# Pairing a minibinder with the ribonuclease P protein

The target is the protein component of ribonuclease P, the enzyme that trims precursor tRNAs, from Verrucomicrobiota. Its binding site is an exposed β-strand edge flanked by arginine-rich helices.

Target sequence: MSKSTSPDTPRPNNGRLRFPKSARLRNSGDFTRVRDQGKASQTRLLRVGILRSDDVFNARIGIITSRRVGGAVIRSKVRRRLREIVRLCRETMSPGASVVIVAKSAAATATFEELKSEWLLLARRLSILPSAE

Starting minibinder, 63 residues: MKKKARYKVYFEIYDEDGLIEEFVMDLSNVTFKELMKRLDEVFEKYKNYEMLYEIDVEDDEEE

The two are predicted to dock like this:
């Protein structure tokens, strides 16, 4: 077996998106740019920010909890629910966007459906998801 | 004046076949700026893949 295949060897096509050269030249500071330069909106349960640019083609989604949500068990539960909600709509999400989702303290006692509803509202408001009925 | 905290960051990396890697970055006693620097390194390494990441901030303020 003489083959050596590195995970960092370019795969120009990952089956979903093409990667233009400019997108590959951008540094990985998207989290900071989303927080400082992106569009944001919030509800009672969630704050969501997005940064979209011609140079970003791969979806990147962050979910953040802190002690304002509660203890470790509560934070883990909220993250797990938000992870599932995001996975349910991943294929319909706008490509080339960096998204950050911050759970607010009220998320600790919200139901799954309430979290999903507010995520969908914010995602449509920010054009992360299409405004389809 | 930069506050230090504990950050646990969970990563899931995807290609066309689905989930290809998952791992945890556990940073104790670091500032937010230090966290961002470490995140930037991961983002650059996996810039050609889709990513889901989760940050849990474990600030132990006992009051």
């Amino acid at each position: 077996m003489s083959k050596s295949t590195s995970p960092d060897t370019p795969r120009p096509n990952n089956g979903r998106l093409r990667f233009p050269k400019s997108a590959r030249l951008r540094n990985s500071g998207d989290f900071t740019r989303v927080r400082d330069q992106g569009k944001a909106s919030q509800t009672r349960l969630l704050r969501v920010g997005i940064l979209r640019s011609d140079d970003v083609f791969n979806a990147r989604i962050g979910i953040i909890t802190s002690r304002r949500v509660g203890g470790a068990v509560i934070r883990s539960k909220v993250r797990r629910r938000l992870r599932e909600i995001v996975r349910l709509c991943r294929e319909t999400m706008s490509p080339g966007a960096s998204v950050v989702i911050v759970a607010k303290s009220a998320a600790a006692t919200a139901t799954f459906e309430e979290l999903k509803s507010e995520w969908l509202l914010l995602a449509r408001r920010l054009s992360i998801l299409p405004s389809a009925e | 004046m930069k506050k230090k905290a504990r950050y646990k960051v969970y990563f899931e990396i995807y290609d066309e076949d689905g989930l290809i890697e998952e791992f945890v970055m556990d940073l104790s006693n670091v500032t937010f700026k230090e966290l961002m620097k470490r995140l930037d390194e991961v983002f650059e390494k996996y810039k050609n893949y889709e990513m889901l990441y989760e940050i849990d901030v474990e600030d132990d303020e006992e009051e």

The binder's third strand pairs with target Ala59 through Thr65 by backbone hydrogen bonds, while its helix rests against target Phe31. Each variant is compared with the reference, the best design so far. All structures and effects on binding here are computed, reflecting a prediction model's judgment of the interface rather than any measurement.

## The paired strand and its surroundings

What do N48Y and D59P do in the loops flanking the third strand?

Prediction: Together they impair binding. Tyr48 gains packing on target Phe57 and a backbone hydrogen bond to Asn58, but Pro59 cannot keep aspartate's salt bridge to target Arg67. Binder Tyr14 also leaves target Arg90, and these losses may outweigh the gains.

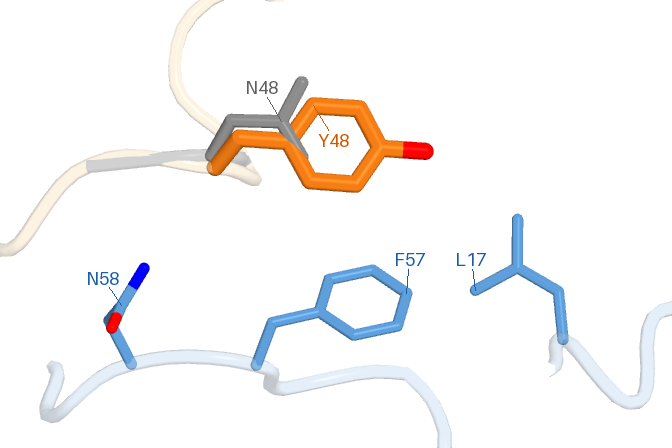
N48Y near target Phe57 and Asn58, with the old side chain overlaid in gray, the new one orange and target residues blue. Only one of the repeated predictions is pictured each time, with dashes for its possible hydrogen bonds; a bond that most other predictions lack is treated as absent in the text.

How about shortening two side chains with I55V and E61D?

Prediction: Binding is essentially unchanged. Valine, β-branched like isoleucine, keeps the backbone bonds to target Ile63 and Thr65 and the packing on Ile64. Binder position 61 has no lasting contact either way. Binder Met36 loses target Phe31, and Asp59 its salt bridge, at no evident cost.

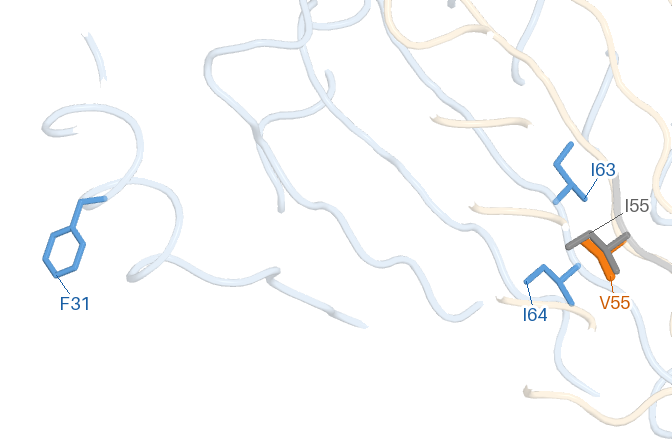
I55V beside target Phe31, Ile63 and Ile64.

What if I55V comes with F32E?

Prediction: Affinity stays about level. Binder Phe32 lies against target Phe31 and Arg35, whereas Glu32 forms a salt bridge with Arg35, perhaps an even trade. Val55 again preserves the pairing, and the Asp59 salt bridge again disappears.

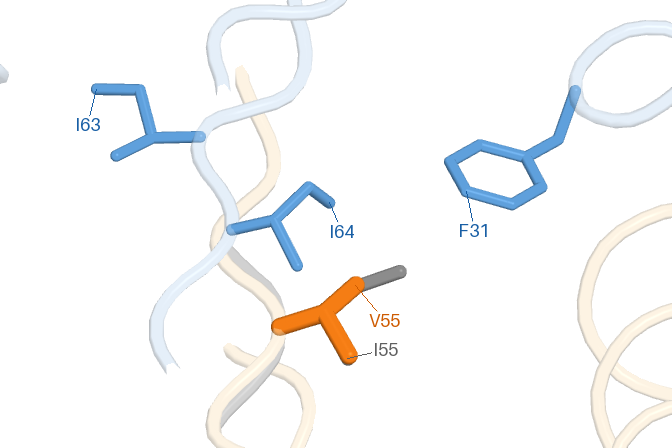
I55V in this variant, with target Phe31, Ile63 and Ile64.

How does the binder take D40Y with I55M?

Prediction: Affinity is lower. Met55 retains the strand contacts, while Tyr40 loses aspartate's glancing touch on target Ser28 and Gly29. The binder shifts, gaining loop contacts with target Phe57 and Asn58 but pulling its Phe32 and Met36 off target Phe31, a plausible cost.

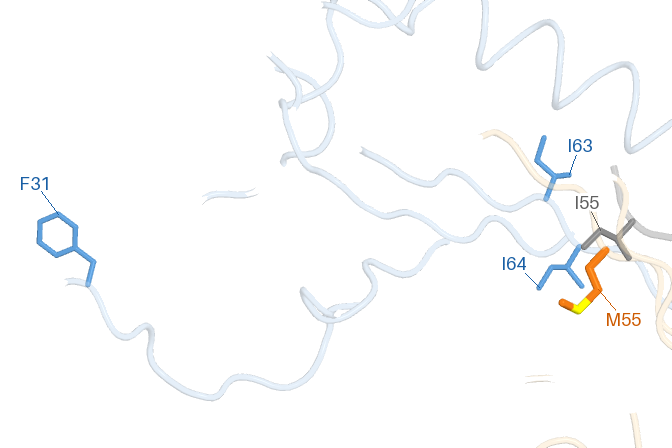
I55M near target Phe31, Ile63 and Ile64.

What follows from E12I and Y53W?

Prediction: The pair impairs binding. Ile12 cannot replace glutamate's salt bridge to target Arg87. Trp53 keeps its backbone bonds but trades packing on target Arg60 for Val100 as the binder moves. Either the lost charge or the added bulk could be responsible.

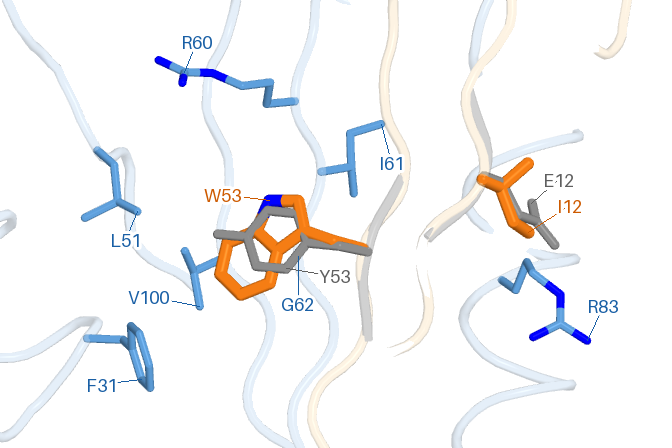
Y53W and E12I with target Arg60, Arg83 and Val100, the old binder overlaid on the new pose.

What happens with I55R and D59I?

Prediction: Affinity is far lower. The binder cannot be placed reliably, so its new contacts are unknown. The mutations replace a hydrophobic partner of target Ile64 with a positive charge and remove the acid facing target Arg67, probably a poor match for this basic surface.

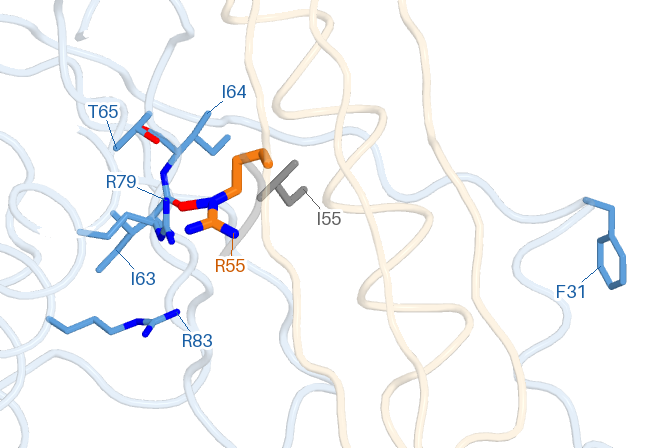
I55R with target Ile64, Arg79 and Arg83.

Where does D40Y lead alongside V57K?

Prediction: Binding is impaired. Tyr40 now lies against target Ser28 and Phe57, while Lys57 keeps valine's backbone bond to target Thr65 but not its packing on Ser66. The repositioned binder gains backbone bonds to target Arg60, yet loses the Arg87 salt bridge and its Phe32 contact with target Phe31.

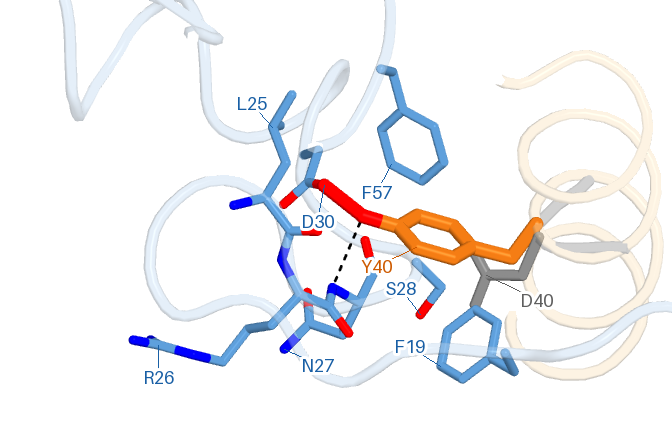
D40Y near target Ser28 and Phe57, with the old binder superimposed.

Does exchanging aromatics through F32Y and Y53F matter?

Prediction: Affinity drops. Tyr32 hydrogen-bonds to target Arg35 but leaves Phe31, which binder Phe53 and Leu39 now reach. The pose shifts and binder Asp59 loses its salt bridge, though the contacts offer no clear cause.

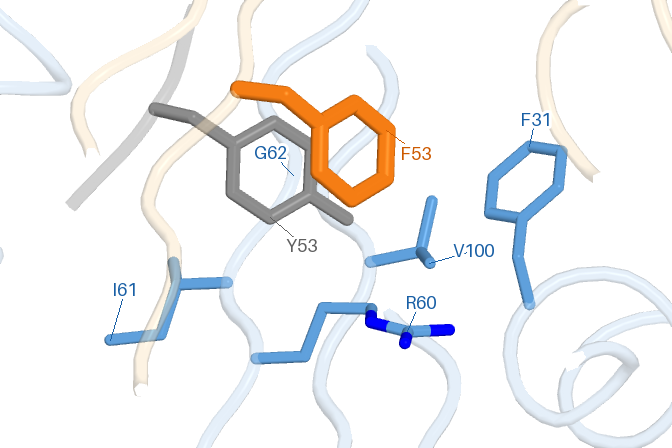
Y53F among target Phe31, Arg60, Ile61 and Gly62.

What about adding aromatics with D40Y and K47W?

Prediction: This combination impairs binding. Tyr40 finds no stable partner, and Trp47, like lysine, only grazes the target. As the binder shifts, its Phe32 leaves target Phe31 and its Tyr53 leaves target Arg60, which may explain the decline.

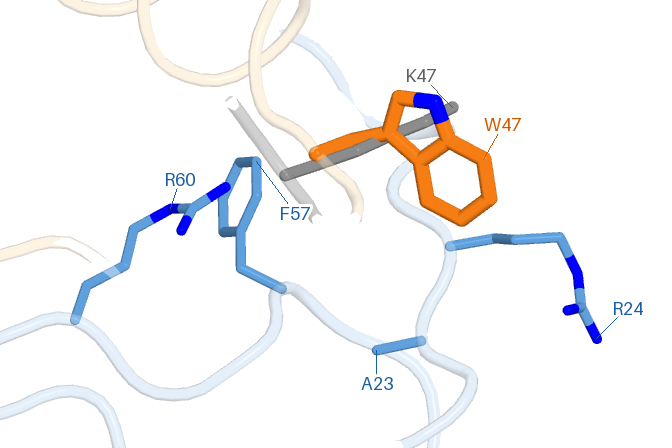
K47W near target Phe57 and Arg60.

How do adjacent tryptophans, D56W and V57W, fare?

Prediction: Affinity is lower. Binder Asp56 hydrogen-bonds to target Thr65 and forms salt bridges with Arg75 and Arg79; Trp56 merely rests on Arg79. Trp57 adds packing on target Ile64 and a backbone bond to Arg75, apparently too little compensation.

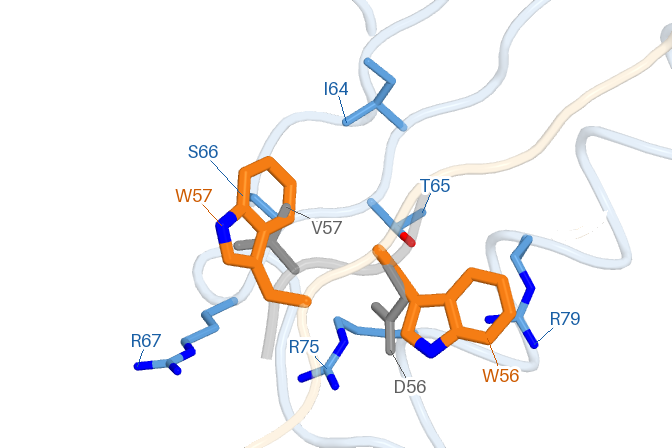
D56W and V57W with target Ile64, Thr65, Arg75 and Arg79.

## The binder's helix and first strand

What do L39M and E41I change in the helix?

Prediction: Binding holds steady. Neither position consistently touches the target before or after, which probably explains the tolerance, although binder Tyr14 slips off target Arg90.

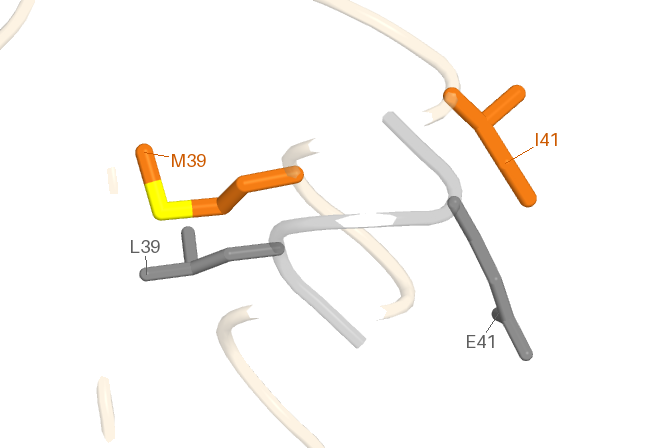
L39M and E41I, with no target residue near enough to draw.

And E12D combined with Y49I?

Prediction: Affinity is much the same. The shorter Asp12 loses the salt bridge to target Arg87, and Ile49, like tyrosine, only brushes target Asn58 and Ala59. New contacts elsewhere, including binder Leu39 against target Phe31, may compensate.

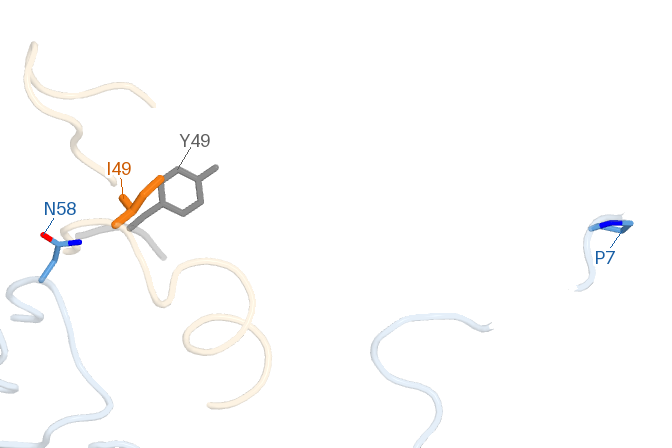
Y49I near target Pro7 and Asn58.

What is the effect of Y14K with M51W?

Prediction: These mutations impair binding. Tyrosine's packing on target Arg90 gives way to a lysine near Arg87, where like charges probably repel. In the shifted pose, Trp51 still lies on target Arg60 but lacks methionine's backbone bond to Ala59, shortening the pairing.

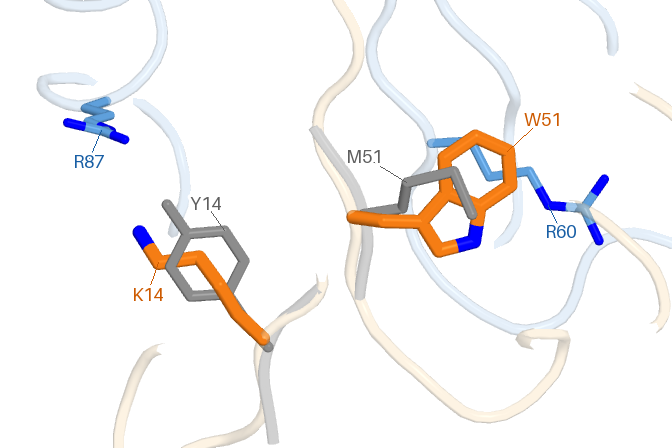
M51W and Y14K with target Arg60 and Arg87, the old binder overlaid.

## Around the ends of the paired strand

How do N48K and E50D play out where the strand begins?

Prediction: They improve binding, and this variant becomes the reference. Lys48 makes a backbone hydrogen bond to target Asn58, which asparagine only skimmed. Asp50 keeps the salt bridge to target Arg90 and adds hydrogen bonds to Asn58 and the Ala59 backbone. Binder Lys47 also pairs with Asn58. This network may secure the strand's end, though neither mutation is tested alone.

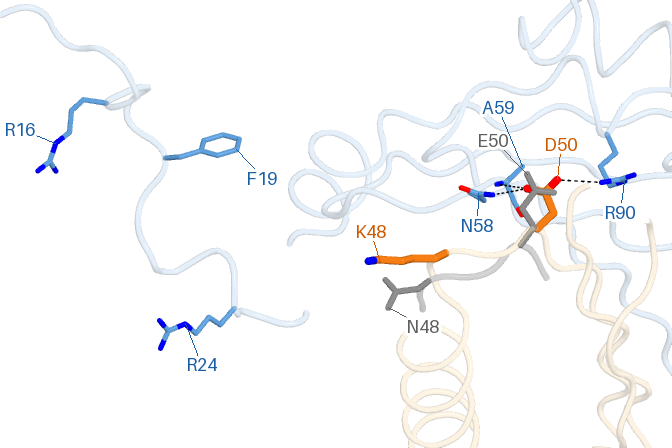
E50D and N48K with target Asn58, Ala59 and Arg90.

What do F43V and D60K do to this reference?

Prediction: Affinity is much lower. Val43 still touches target Arg60 but loses phenylalanine's backbone bond to it, while Lys60 forfeits aspartate's salt bridge to target Arg67. Binder Lys47 and Asp50 also release target Asn58, suggesting that both ends of the strand loosen.

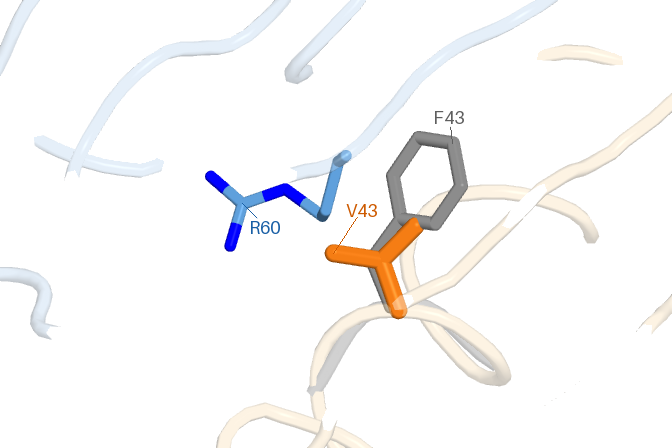
F43V beside target Arg60, with the old binder superimposed.

What comes of V57I and E58G at the strand's far end?

Prediction: Affinity is higher, making this the new reference. Ile57 keeps valine's contacts with target Thr65 and Ser66 and extends the backbone pairing to Arg67. Gly58, like glutamate, hardly touches the target, but its flexibility might permit that extension. The pose shifts, and binder Lys47 loses its bond to target Asn58.

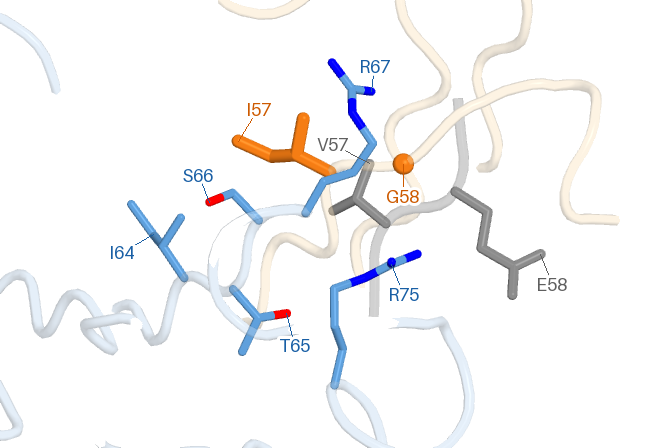
V57I and E58G with target Thr65, Ser66, Arg67 and Arg75.

Do A5Y and M51I make a difference?

Prediction: Binding is about the same, so the reference stands. Binder position 5 remains without a steady partner, and Ile51 reproduces methionine's backbone bonds and packing on target Arg60. The binder shifts, gaining contact between its Ile57 and target Ile64 while shedding contacts from its Lys48, Leu52 and Tyr53.

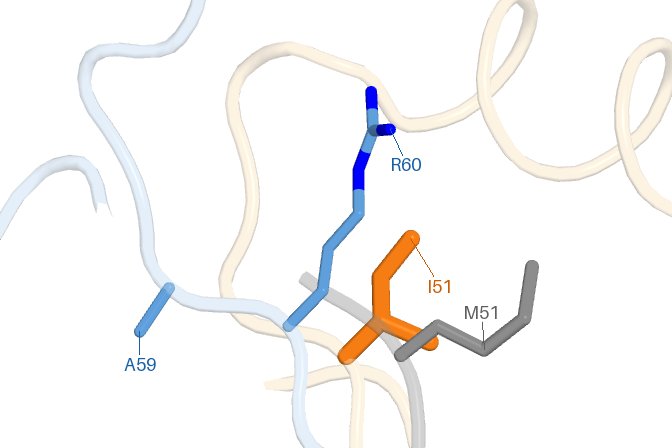
M51I beside target Ala59 and Arg60.

## The whole interface

The best design carries N48K, E50D, V57I and E58G. Its interface is confidently modelled, and its predicted affinity is far higher than the starting binder's.

Final sequence: MKKKARYKVYFEIYDEDGLIEEFVMDLSNVTFKELMKRLDEVFEKYKKYDMLYEIDIGDDEEE

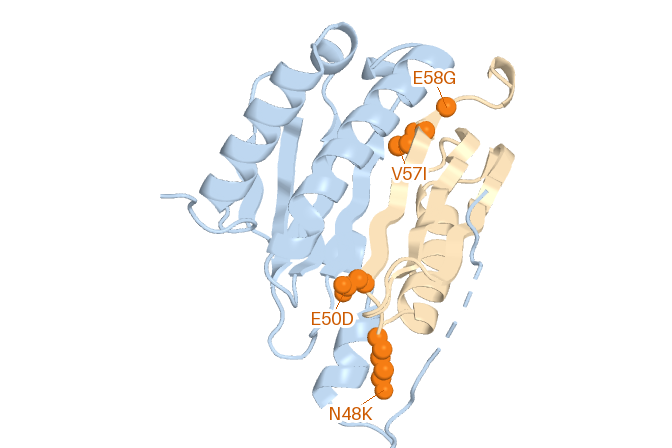
The final complex, with the target pale blue, the binder pale orange and mutated side chains as orange spheres.

The predictions favor a long strand pairing, with binder positions 51, 53, 55 and 57 bonding to the target backbone from Ala59 to Arg67. Hydrophobic side chains suit them: methionine or isoleucine at 51, tyrosine at 53, isoleucine or valine at 55, and isoleucine at 57 together with Gly58. Binder Lys48 and Asp50 jointly appear to secure the other end.

Around this core, the favored binder packs Leu52 on target Ile61 and Ile63, Phe32 and Met36 on target Phe31, and Phe43 on target Arg60. Its acids meet the target's arginines: Glu54 with Arg79 and Arg83, Asp56 with Arg75 and Arg79, and, more dispensably, Glu12 with Arg87 and Asp59 with Arg67.

The predictions disfavor variants with positive charges at binder positions 14, 55, 57 or 60, tryptophans along the paired strand, or tyrosine at 40. Because the mutations come in pairs, each of these individual preferences remains an inference.